User: The target is 8-oxo-dGTP diphosphatase from Vibrio, an enzyme that removes oxidised guanine nucleotides. The binder is a 78-residue minibinder.

Target sequence: MENRINLRGFNMQVHPCVSFILLKDNQILLEKRAKEKACDPNMVAIPGGHMEAGESQIETLEREVTEELGVKVTQADYLCSLYHPTSELQLLHYYVVRGWQGELSCHEAESVFWTPLHNQAADTEADNTALQELIRLQQHGLFQQPPRQQKVSKSSKIQPTLKLSGKIGTQG

Starting binder: MTLKERMLEILRAESKKLREIEAGGLTYEFWQRGNLLKVFAIDEDGDYEPFIFKAESPEKVEKLAEEVIEAIIEAARQ

Backbone model:
């Protein structure tokens, strides 16, 4: 499926979504979507969800990661946005998540699993394009594993601050 | 240099600039890498976020850019 959008008057409804690439040890977390989903049923995909009215991309990211995976995001960076035509036209805002608190659990998808980033195991063209972009940026030294950790004080074991790239691209 | 700044610098070094426009209080830069159209929407703080569109072929990227530009301008008029 092509990422090219139909721009007849820019009046076509676009459904903004956030997709989150959890990255750890050069592996990413993918989901097997339930067969009952309206969009991309049964597919292996990067987890994500629709932005609700009035939410920023950051608010959506935090809510959806908690709802789908049961953890609190502590470090995430914007990667890119892509259009994905499915049963509806989606605008996917991709974030790379390299820090979270809590134990991952699968609350919405049929299952979640880790796979090497370079396997390009997703079923949609949009997800694989985003993963290829991440791989290219890693080849330039970006989105690497966190710096070597130092012992933190007994009051904190993790000191990441969630920093997001901003509001560009949420409303065009 | 921040992660975002490094990312945009790399993307710009690997891509050919096609156009720049201003609309709705934002600056939009249009860049091409192969069959990908990358649109950087730049806000008043200088934050850059690339939107990636995939054309059928490299030769069709400029036409896609024109379509996206018209859509941005029309949206800014509302």
């Amino acid at each position: 499926m092509e990422n090219r959008i139909n721009l007849r008057g820019f009046n076509m409804q676009v459904h903004p979504c956030v997709s989150f690439i959890l990255l750890k040890d050069n592996q990413i977390l993918l989901e097997k979507r339930a067969k009952e989903k309206a969009c991309d049923p049964n597919m292996v995909a990067i987890p994500g969800g629709h932005m609700e009215a009035g939410e920023s991309q950051i608010e959506t990211l935090e809510r959806e990661v908690t709802e789908e995976l049961g953890v609190k995001v502590t470090q995430a960076d914007y990667l890119c946005s892509l259009y994905h035509p499915t049963s509806e036209l989606q605008l996917l805002h991709y974030y790379v998540v390299r820090g979270w608190q809590g134990e991952l659990s699968c609350h919405e998808a049929e299952s979640v699993f880790w796979t090497p980033l370079h396997n390009q195991a997703a079923d949609t063209e949009a997800d694989n394009t985003a993963l290829q972009e991440l791989i290219r940026l890693q080849q330039h030294g970006l989105f690497q594993q966190p710096p070597r950790q130092q012992k933190v004080s007994k009051s904190s074991k993790i000191q990441p601050t969630l920093k997001l790239s901003g509001k560009i691209g949420t409303q065009g | 240099m921040t992660l975002k700044e490094r990312m945009l610098e790399i993307l710009r070094a690997e891509s050919k600039k096609l156009r720049e426009i201003e609309a709705g209080g934002l600056t939009y830069e249009f860049w091409q890498r192969g069959n990908l159209l990358k649109v950087f929407a730049i806000d008043e703080d200088g934050d850059y976020e690339p939107f990636i569109f995939k054309a059928e072929s490299p030769e069709k990227v400029e036409k896609l850019a024109e379509e996206v530009i018209e859509a941005i301008i029309e949206a800014a008029r509302q």

What site does it occupy?

Expert: The binder's fourth strand pairs with the target strand around Ser81, while its first helix lies against the target's Leu137, His140, Leu142 and Phe143. The target also presents two opposite charges, Glu133 and Arg136. All structures and outcomes here are computed predictions, plausible but not measured.

User: Each round mutates the parent, meaning the best design so far. Binder Leu3, in the first helix, rests against target Asp77, Leu142 and Phe143. Tell me plainly whether Leu3→Lys helps or harms binding.

Expert: It is predicted to harm binding, so Leu3 stays. The variant cannot be placed reliably, leaving its contacts unknown. A charged lysine probably suits the greasy Leu142 and Phe143 poorly, despite the acid nearby.

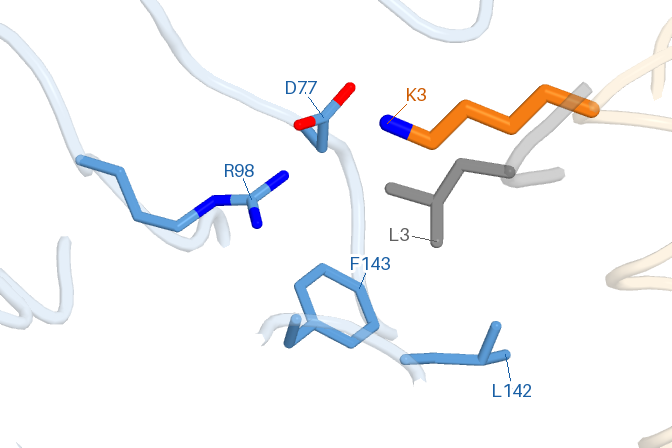
Leu3→Lys overlaid on the parent's pose, with the old side chain gray, the new one orange, and target Asp77, Arg98, Leu142 and Phe143 blue. Here and below, any dashes link polar atoms that lie close in one sampled model; the text follows the consensus of the predictions, so the two can differ.

User: In the binder's first helix, Arg6 hydrogen-bonds to the backbone of target His140 and touches Leu142. Its fourth-strand Glu49 lies against target Tyr78. How does Arg6→His with Glu49→Val compare with the parent in affinity?

Expert: Its predicted affinity falls short, and neither mutation is kept. No dependable pose emerges. Histidine may be too short to make arginine's hydrogen bond, but either change could be responsible.

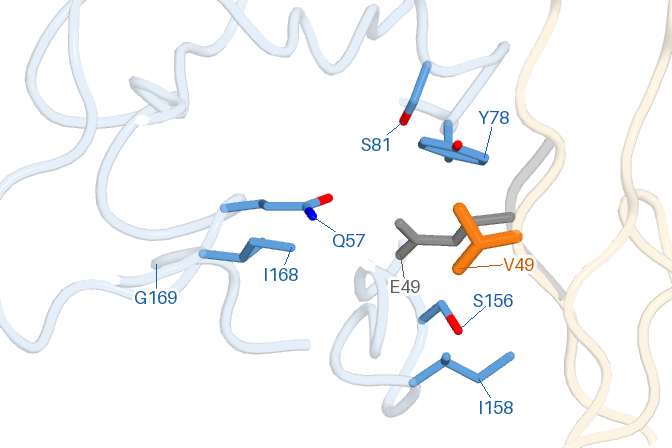
Glu49→Val, with target Tyr78, Ser81 and Ile158.

User: Is Arg6→Tyr alone, replacing that same link to target His140 and Leu142, likely to be harmful?

Expert: Yes, it is expected to weaken binding, so Arg6 remains. The new contacts are uncertain, but a rigid ring plausibly cannot copy arginine's flexible reach to the target backbone.

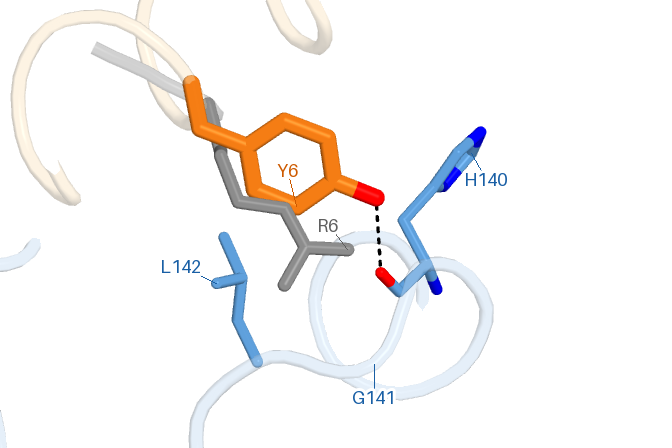
Arg6→Tyr, with target His140, Gly141 and Leu142.

User: Binder Lys4, in the first helix, has no lasting contact, while Lys38, on the third strand, forms a salt bridge with target Glu133. State whether Lys4→Ile with Lys38→Arg is favourable or unfavourable.

Expert: Favourable, by prediction, and this becomes the parent. Ile4 grazes target Ser155, and Arg38 keeps the bridge, though close to the target's positive Arg136. The binder shifts, losing the bridge from its Glu14 to Arg136 and the contact of its Ala71 with target Leu7. These contacts do not readily explain the gain.

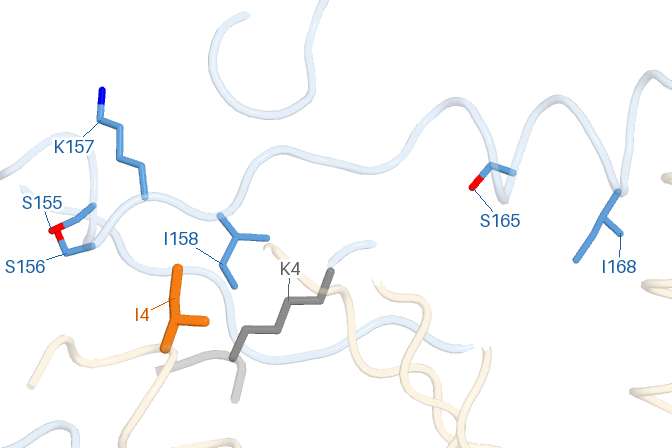
Lys4→Ile, with target Ser155, Ser156, Lys157 and Ile158.

User: Ile10, in the binder's first helix, nestles against target Leu137, His140 and Leu142. Is the Ile10→Leu variant a stronger binder than the parent?

Expert: No, it is predicted to be far weaker, and is discarded. It finds no convincing position on the target. Leucine is similarly hydrophobic but branches farther from the backbone, which suggests that shape matters here.

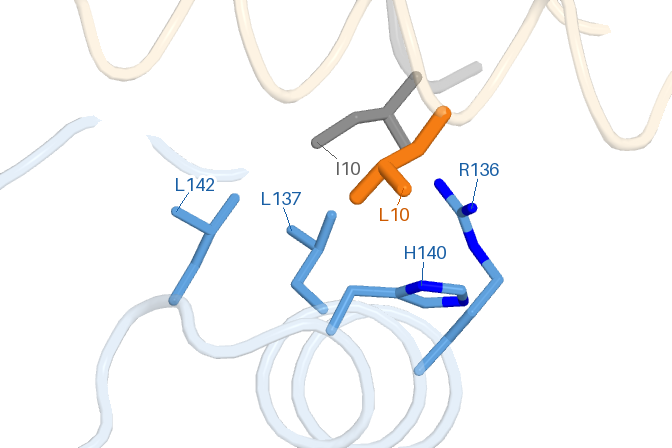
Ile10→Leu, with target Arg136, Leu137, His140 and Leu142.

User: In that helix, Leu3 still meets target Asp77, Leu142 and Phe143, and binder Met7 covers target Leu137, Leu142 and Phe143. Could Leu3→Arg with Met7→Leu weaken the interaction?

Expert: Yes, the modelled interaction weakens greatly, and the parent stands. Without a trustworthy pose, I can only infer that adding a charge and replacing a flexible methionine may spoil the fit to this hydrophobic patch.

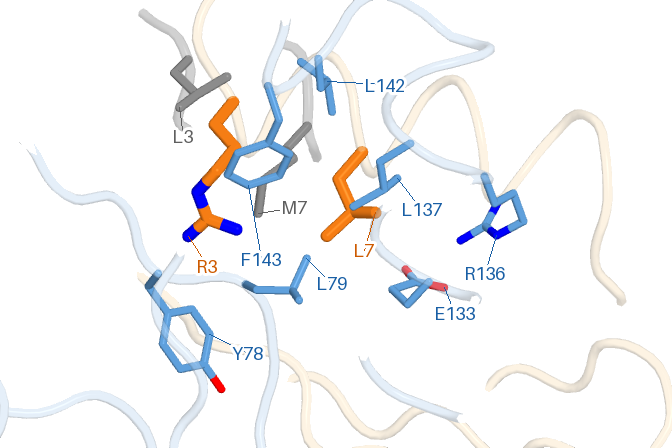
Leu3→Arg and Met7→Leu, with target Leu79, Leu137, Leu142 and Phe143.

User: Now Leu3→Arg, at that same patch, comes with Glu67→Ile in the binder's second helix, where the glutamate only brushes target Leu7. Does this pair help or harm?

Expert: It harms predicted binding and is dropped. Its placement is again unresolved. Every variant with a positive charge at binder position 3 fares worse, suggesting a preference for a hydrophobe, although Glu67→Ile's share is unknown.

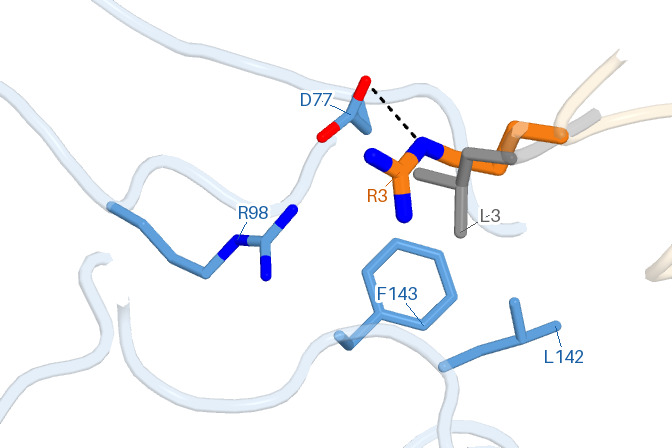
Leu3→Arg, with target Asp77, Arg98, Leu142 and Phe143.

User: Binder Ile4 skims target Ser155. Ile52, on the binder's fourth strand, pairs its backbone with target Ser81 and contacts Cys80, Leu82 and Glu133. How does Ile4→Val with Ile52→Thr compare with the parent?

Expert: It falls far short in computed affinity, so both isoleucines stay. There is no reliable structure to inspect. A smaller, polar residue at the well-packed position 52 is the likelier cause, though the round does not isolate it.

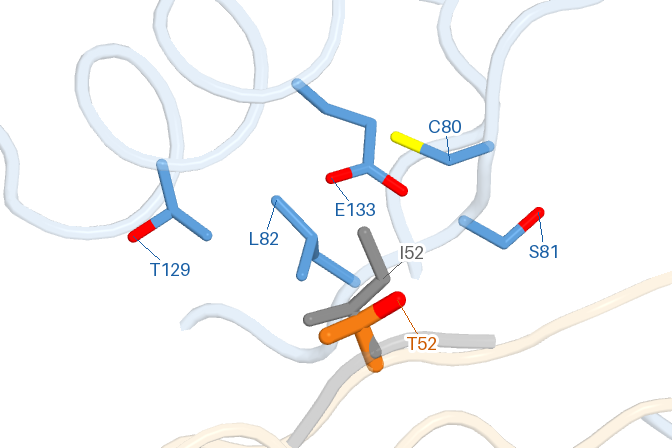
Ile52→Thr overlaid on the parent's pose, with target Cys80, Ser81, Leu82 and Glu133.

User: Binder Arg38 bridges to target Glu133 beside Arg136. Binder Glu49 touches target Tyr78 and now hydrogen-bonds to Ser81 and His93. Is Arg38→Tyr with Glu49→Leu likely to be harmful?

Expert: No, a large benefit is predicted, and both mutations enter the parent. In a shifted pose, Tyr38 lies against target Glu133 and hydrogen-bonds to it, while Leu49 meets target Tyr78 and Ile158. Tyrosine may avoid repulsion from Arg136, and leucine may add hydrophobic contact, but their contributions cannot be separated.

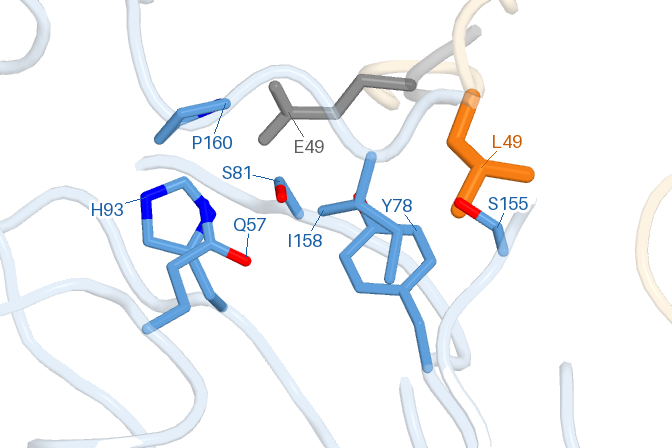
Glu49→Leu, with target Tyr78, Ser81, His93 and Ile158.

User: Arg33, on the binder's second strand, bridges to target Glu133 and leans on the like-charged Arg136. Asp45, in a binder loop, bridges to target Lys157. Is Arg33→Glu with Asp45→Asn favourable or unfavourable?

Expert: Strongly unfavourable in the prediction, so neither is adopted. The binder moves: Glu33 hardly reaches target Arg136, Asn45 has no stable partner, and binder Asp43 loses its own bridge to Lys157. The lost charge pairs probably outweigh any relief from repulsion.

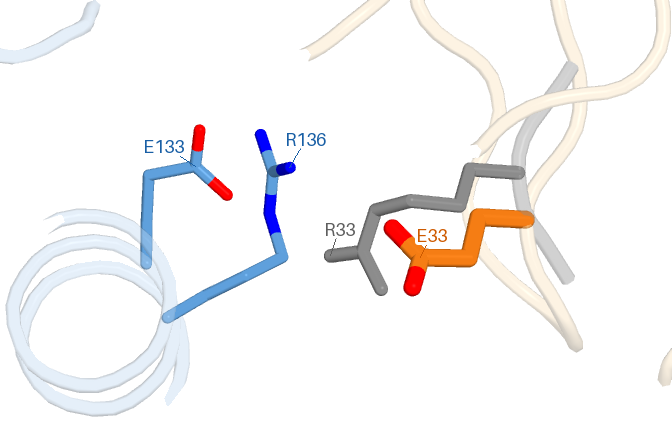
Arg33→Glu, with target Glu133 and Arg136.

User: Binder Tyr38 both touches and hydrogen-bonds to target Glu133. Does Tyr38→Phe make a stronger binder?

Expert: No, modelled binding is weaker, and tyrosine stays. The ring still meets Glu133, but the hydrogen bond disappears and the pose changes. Since only the hydroxyl is removed, that group appears to contribute.

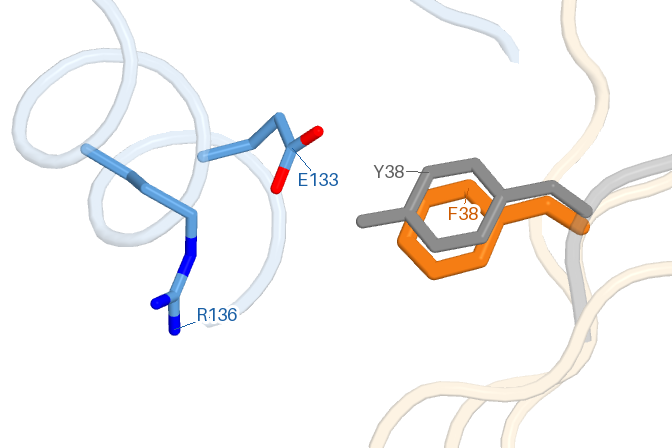
Tyr38→Phe, with target Glu133 and Arg136.

User: Asp43, on the binder's third strand, forms a salt bridge with target Lys157. Could Asp43→Glu weaken the interaction?

Expert: Unlikely; predicted binding stays similar, and the parent is retained. The binder repositions and the longer glutamate only grazes Lys157, so that bridge seems dispensable.

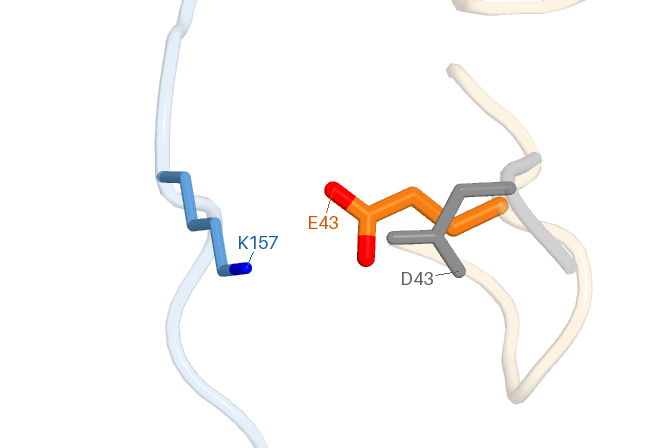
Asp43→Glu, with target Lys157 and the parent overlaid on the new pose.

User: Binder Met7 now sits against target Leu79, Leu137 and Phe143, while binder Tyr38 engages target Glu133. Tell me whether Met7→Glu with Tyr38→Met helps or harms.

Expert: It is predicted to harm binding severely, and is set aside. No clear bound arrangement emerges. Putting an acid among hydrophobic residues and removing the tyrosine hydroxyl could both be costly.

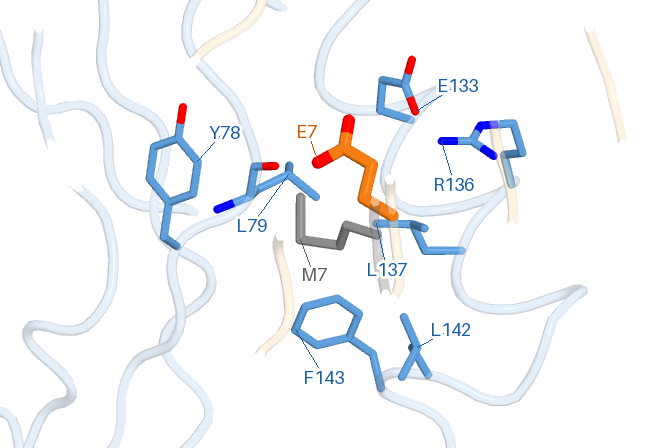
Met7→Glu, with target Leu79, Leu137, Leu142 and Phe143.

User: Pro50, on the binder's fourth strand, now makes only glancing contact with target Tyr78, Cys80 and Ser81. How does Pro50→Val compare with the parent?

Expert: It far outperforms the parent in predicted affinity and replaces it. Val50 rests on target Tyr78, and its backbone hydrogen-bonds to Tyr78 and Ser81. As the binder shifts, its Leu26 and Asp47 reach target Ile158, and its Tyr48 meets Tyr78. Its Met7 leaves target Leu79, and its Asp43 and Asp45 release target Lys157.

Valine suits a strand and has the backbone NH that proline lacks, so it probably steadies the pairing. Proline makes similar bonds in the starting design, however, so the wider rearrangement may matter too.

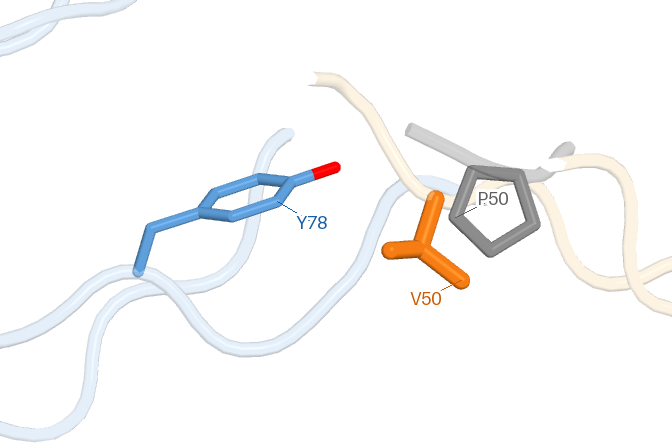
Pro50→Val, with target Tyr78.

User: In this parent, binder Tyr38 hydrogen-bonds to both Glu133 and Arg136 of the target. Is Tyr38→Glu likely to be harmful?

Expert: Yes, a large loss is expected, so Tyr38 is kept. Glu38 forms a salt bridge with Arg136 but sits near the negative Glu133. That repulsion and the missing ring apparently outweigh the gains, which include a bridge from binder Arg33 to Glu133 and extra packing along the paired strands.

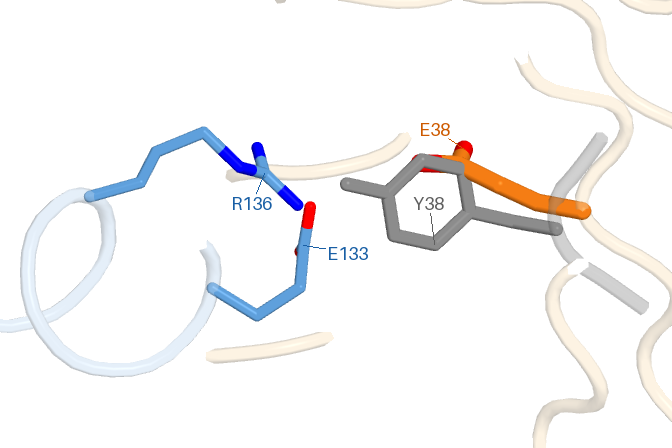
Tyr38→Glu, with target Glu133 and Arg136.

User: Binder Arg33 lies against target Arg136. Binder Ile52 contacts target Cys80 and Glu133 and pairs with the Ser81 backbone. State whether Arg33→Gln with Ile52→Asn is favourable or unfavourable.

Expert: Very unfavourable for computed binding, leaving the parent unchanged. Gln33 scarcely meets Arg136. Asn52 keeps the backbone bond but trades its other contacts for target Leu82. Binder Tyr38 also stops resting on Glu133, and binder Asp47 leaves target Ile158. As with threonine, a polar residue at 52 looks suspect, though neither is tested alone.

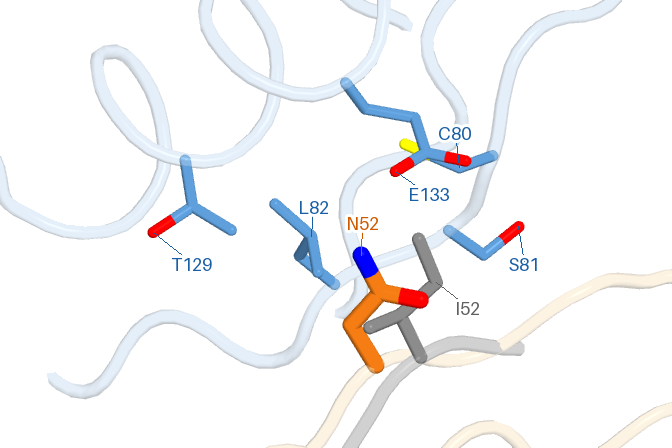
Ile52→Asn, with target Cys80, Ser81, Leu82 and Glu133.

User: Phe51, on the binder's fourth strand, touches target Ser81, Tyr83, Leu91 and Pro160. Glu70, in its second helix, bridges to target Arg8. Does Phe51→Val with Glu70→Ala give a stronger binder?

Expert: No, it is predicted to be about equivalent, so the parent stays. Val51 retains Ser81 and Tyr83, while Ala70 has no consistent contact. In the altered pose, binder Ile52 gains target Leu82, but binder Leu26, Asp47 and Tyr48 lose links to the target loop carrying Ser156 and Ile158. The contacts leave unclear why these losses cost so little.

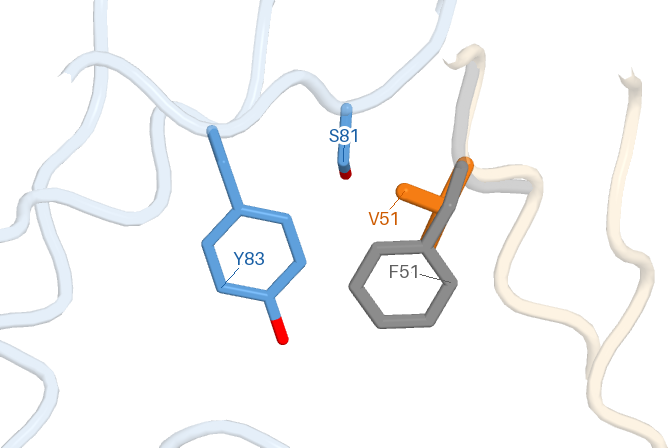
Phe51→Val, with target Ser81 and Tyr83 and the parent overlaid on the new pose.

User: Which design is best overall?

Expert: The one carrying Lys4→Ile, Lys38→Tyr, Glu49→Leu and Pro50→Val. Its interface is confidently modelled, and it is predicted to bind far better than the start.

Final binder: MTLIERMLEILRAESKKLREIEAGGLTYEFWQRGNLLYVFAIDEDGDYLVFIFKAESPEKVEKLAEEVIEAIIEAARQ

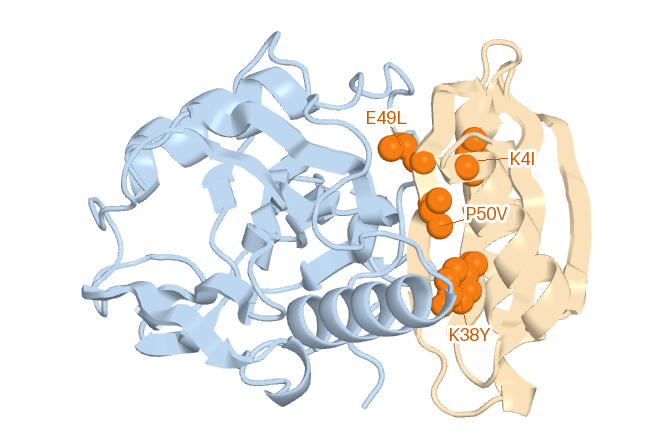
The final complex, with the target pale blue, the binder pale orange, and side chains that differ from the start as orange spheres.

User: What does this target want from a binder?

Expert: The predictions favour a hydrophobic strand paired with the target backbone at Ser81. Valine at binder position 50 has the clearest support, while Leu49 and Ile52 are supported by paired mutations. In the binder's first helix, they favour Leu3, Met7 and Ile10 against the target patch from Leu137 to Phe143, with binder Arg6 reaching the backbone of target His140. At binder position 38, they favour tyrosine, whose neutral hydroxyl can engage both target Glu133 and Arg136.

Binder positions 43, 51 and 70 seem more forgiving. The predictions argue against a positive charge at 3, a ring at 6, leucine at 10 and an acid at 38 and, less conclusively, against an acid at 7, replacing Arg33, or a polar side chain at 52.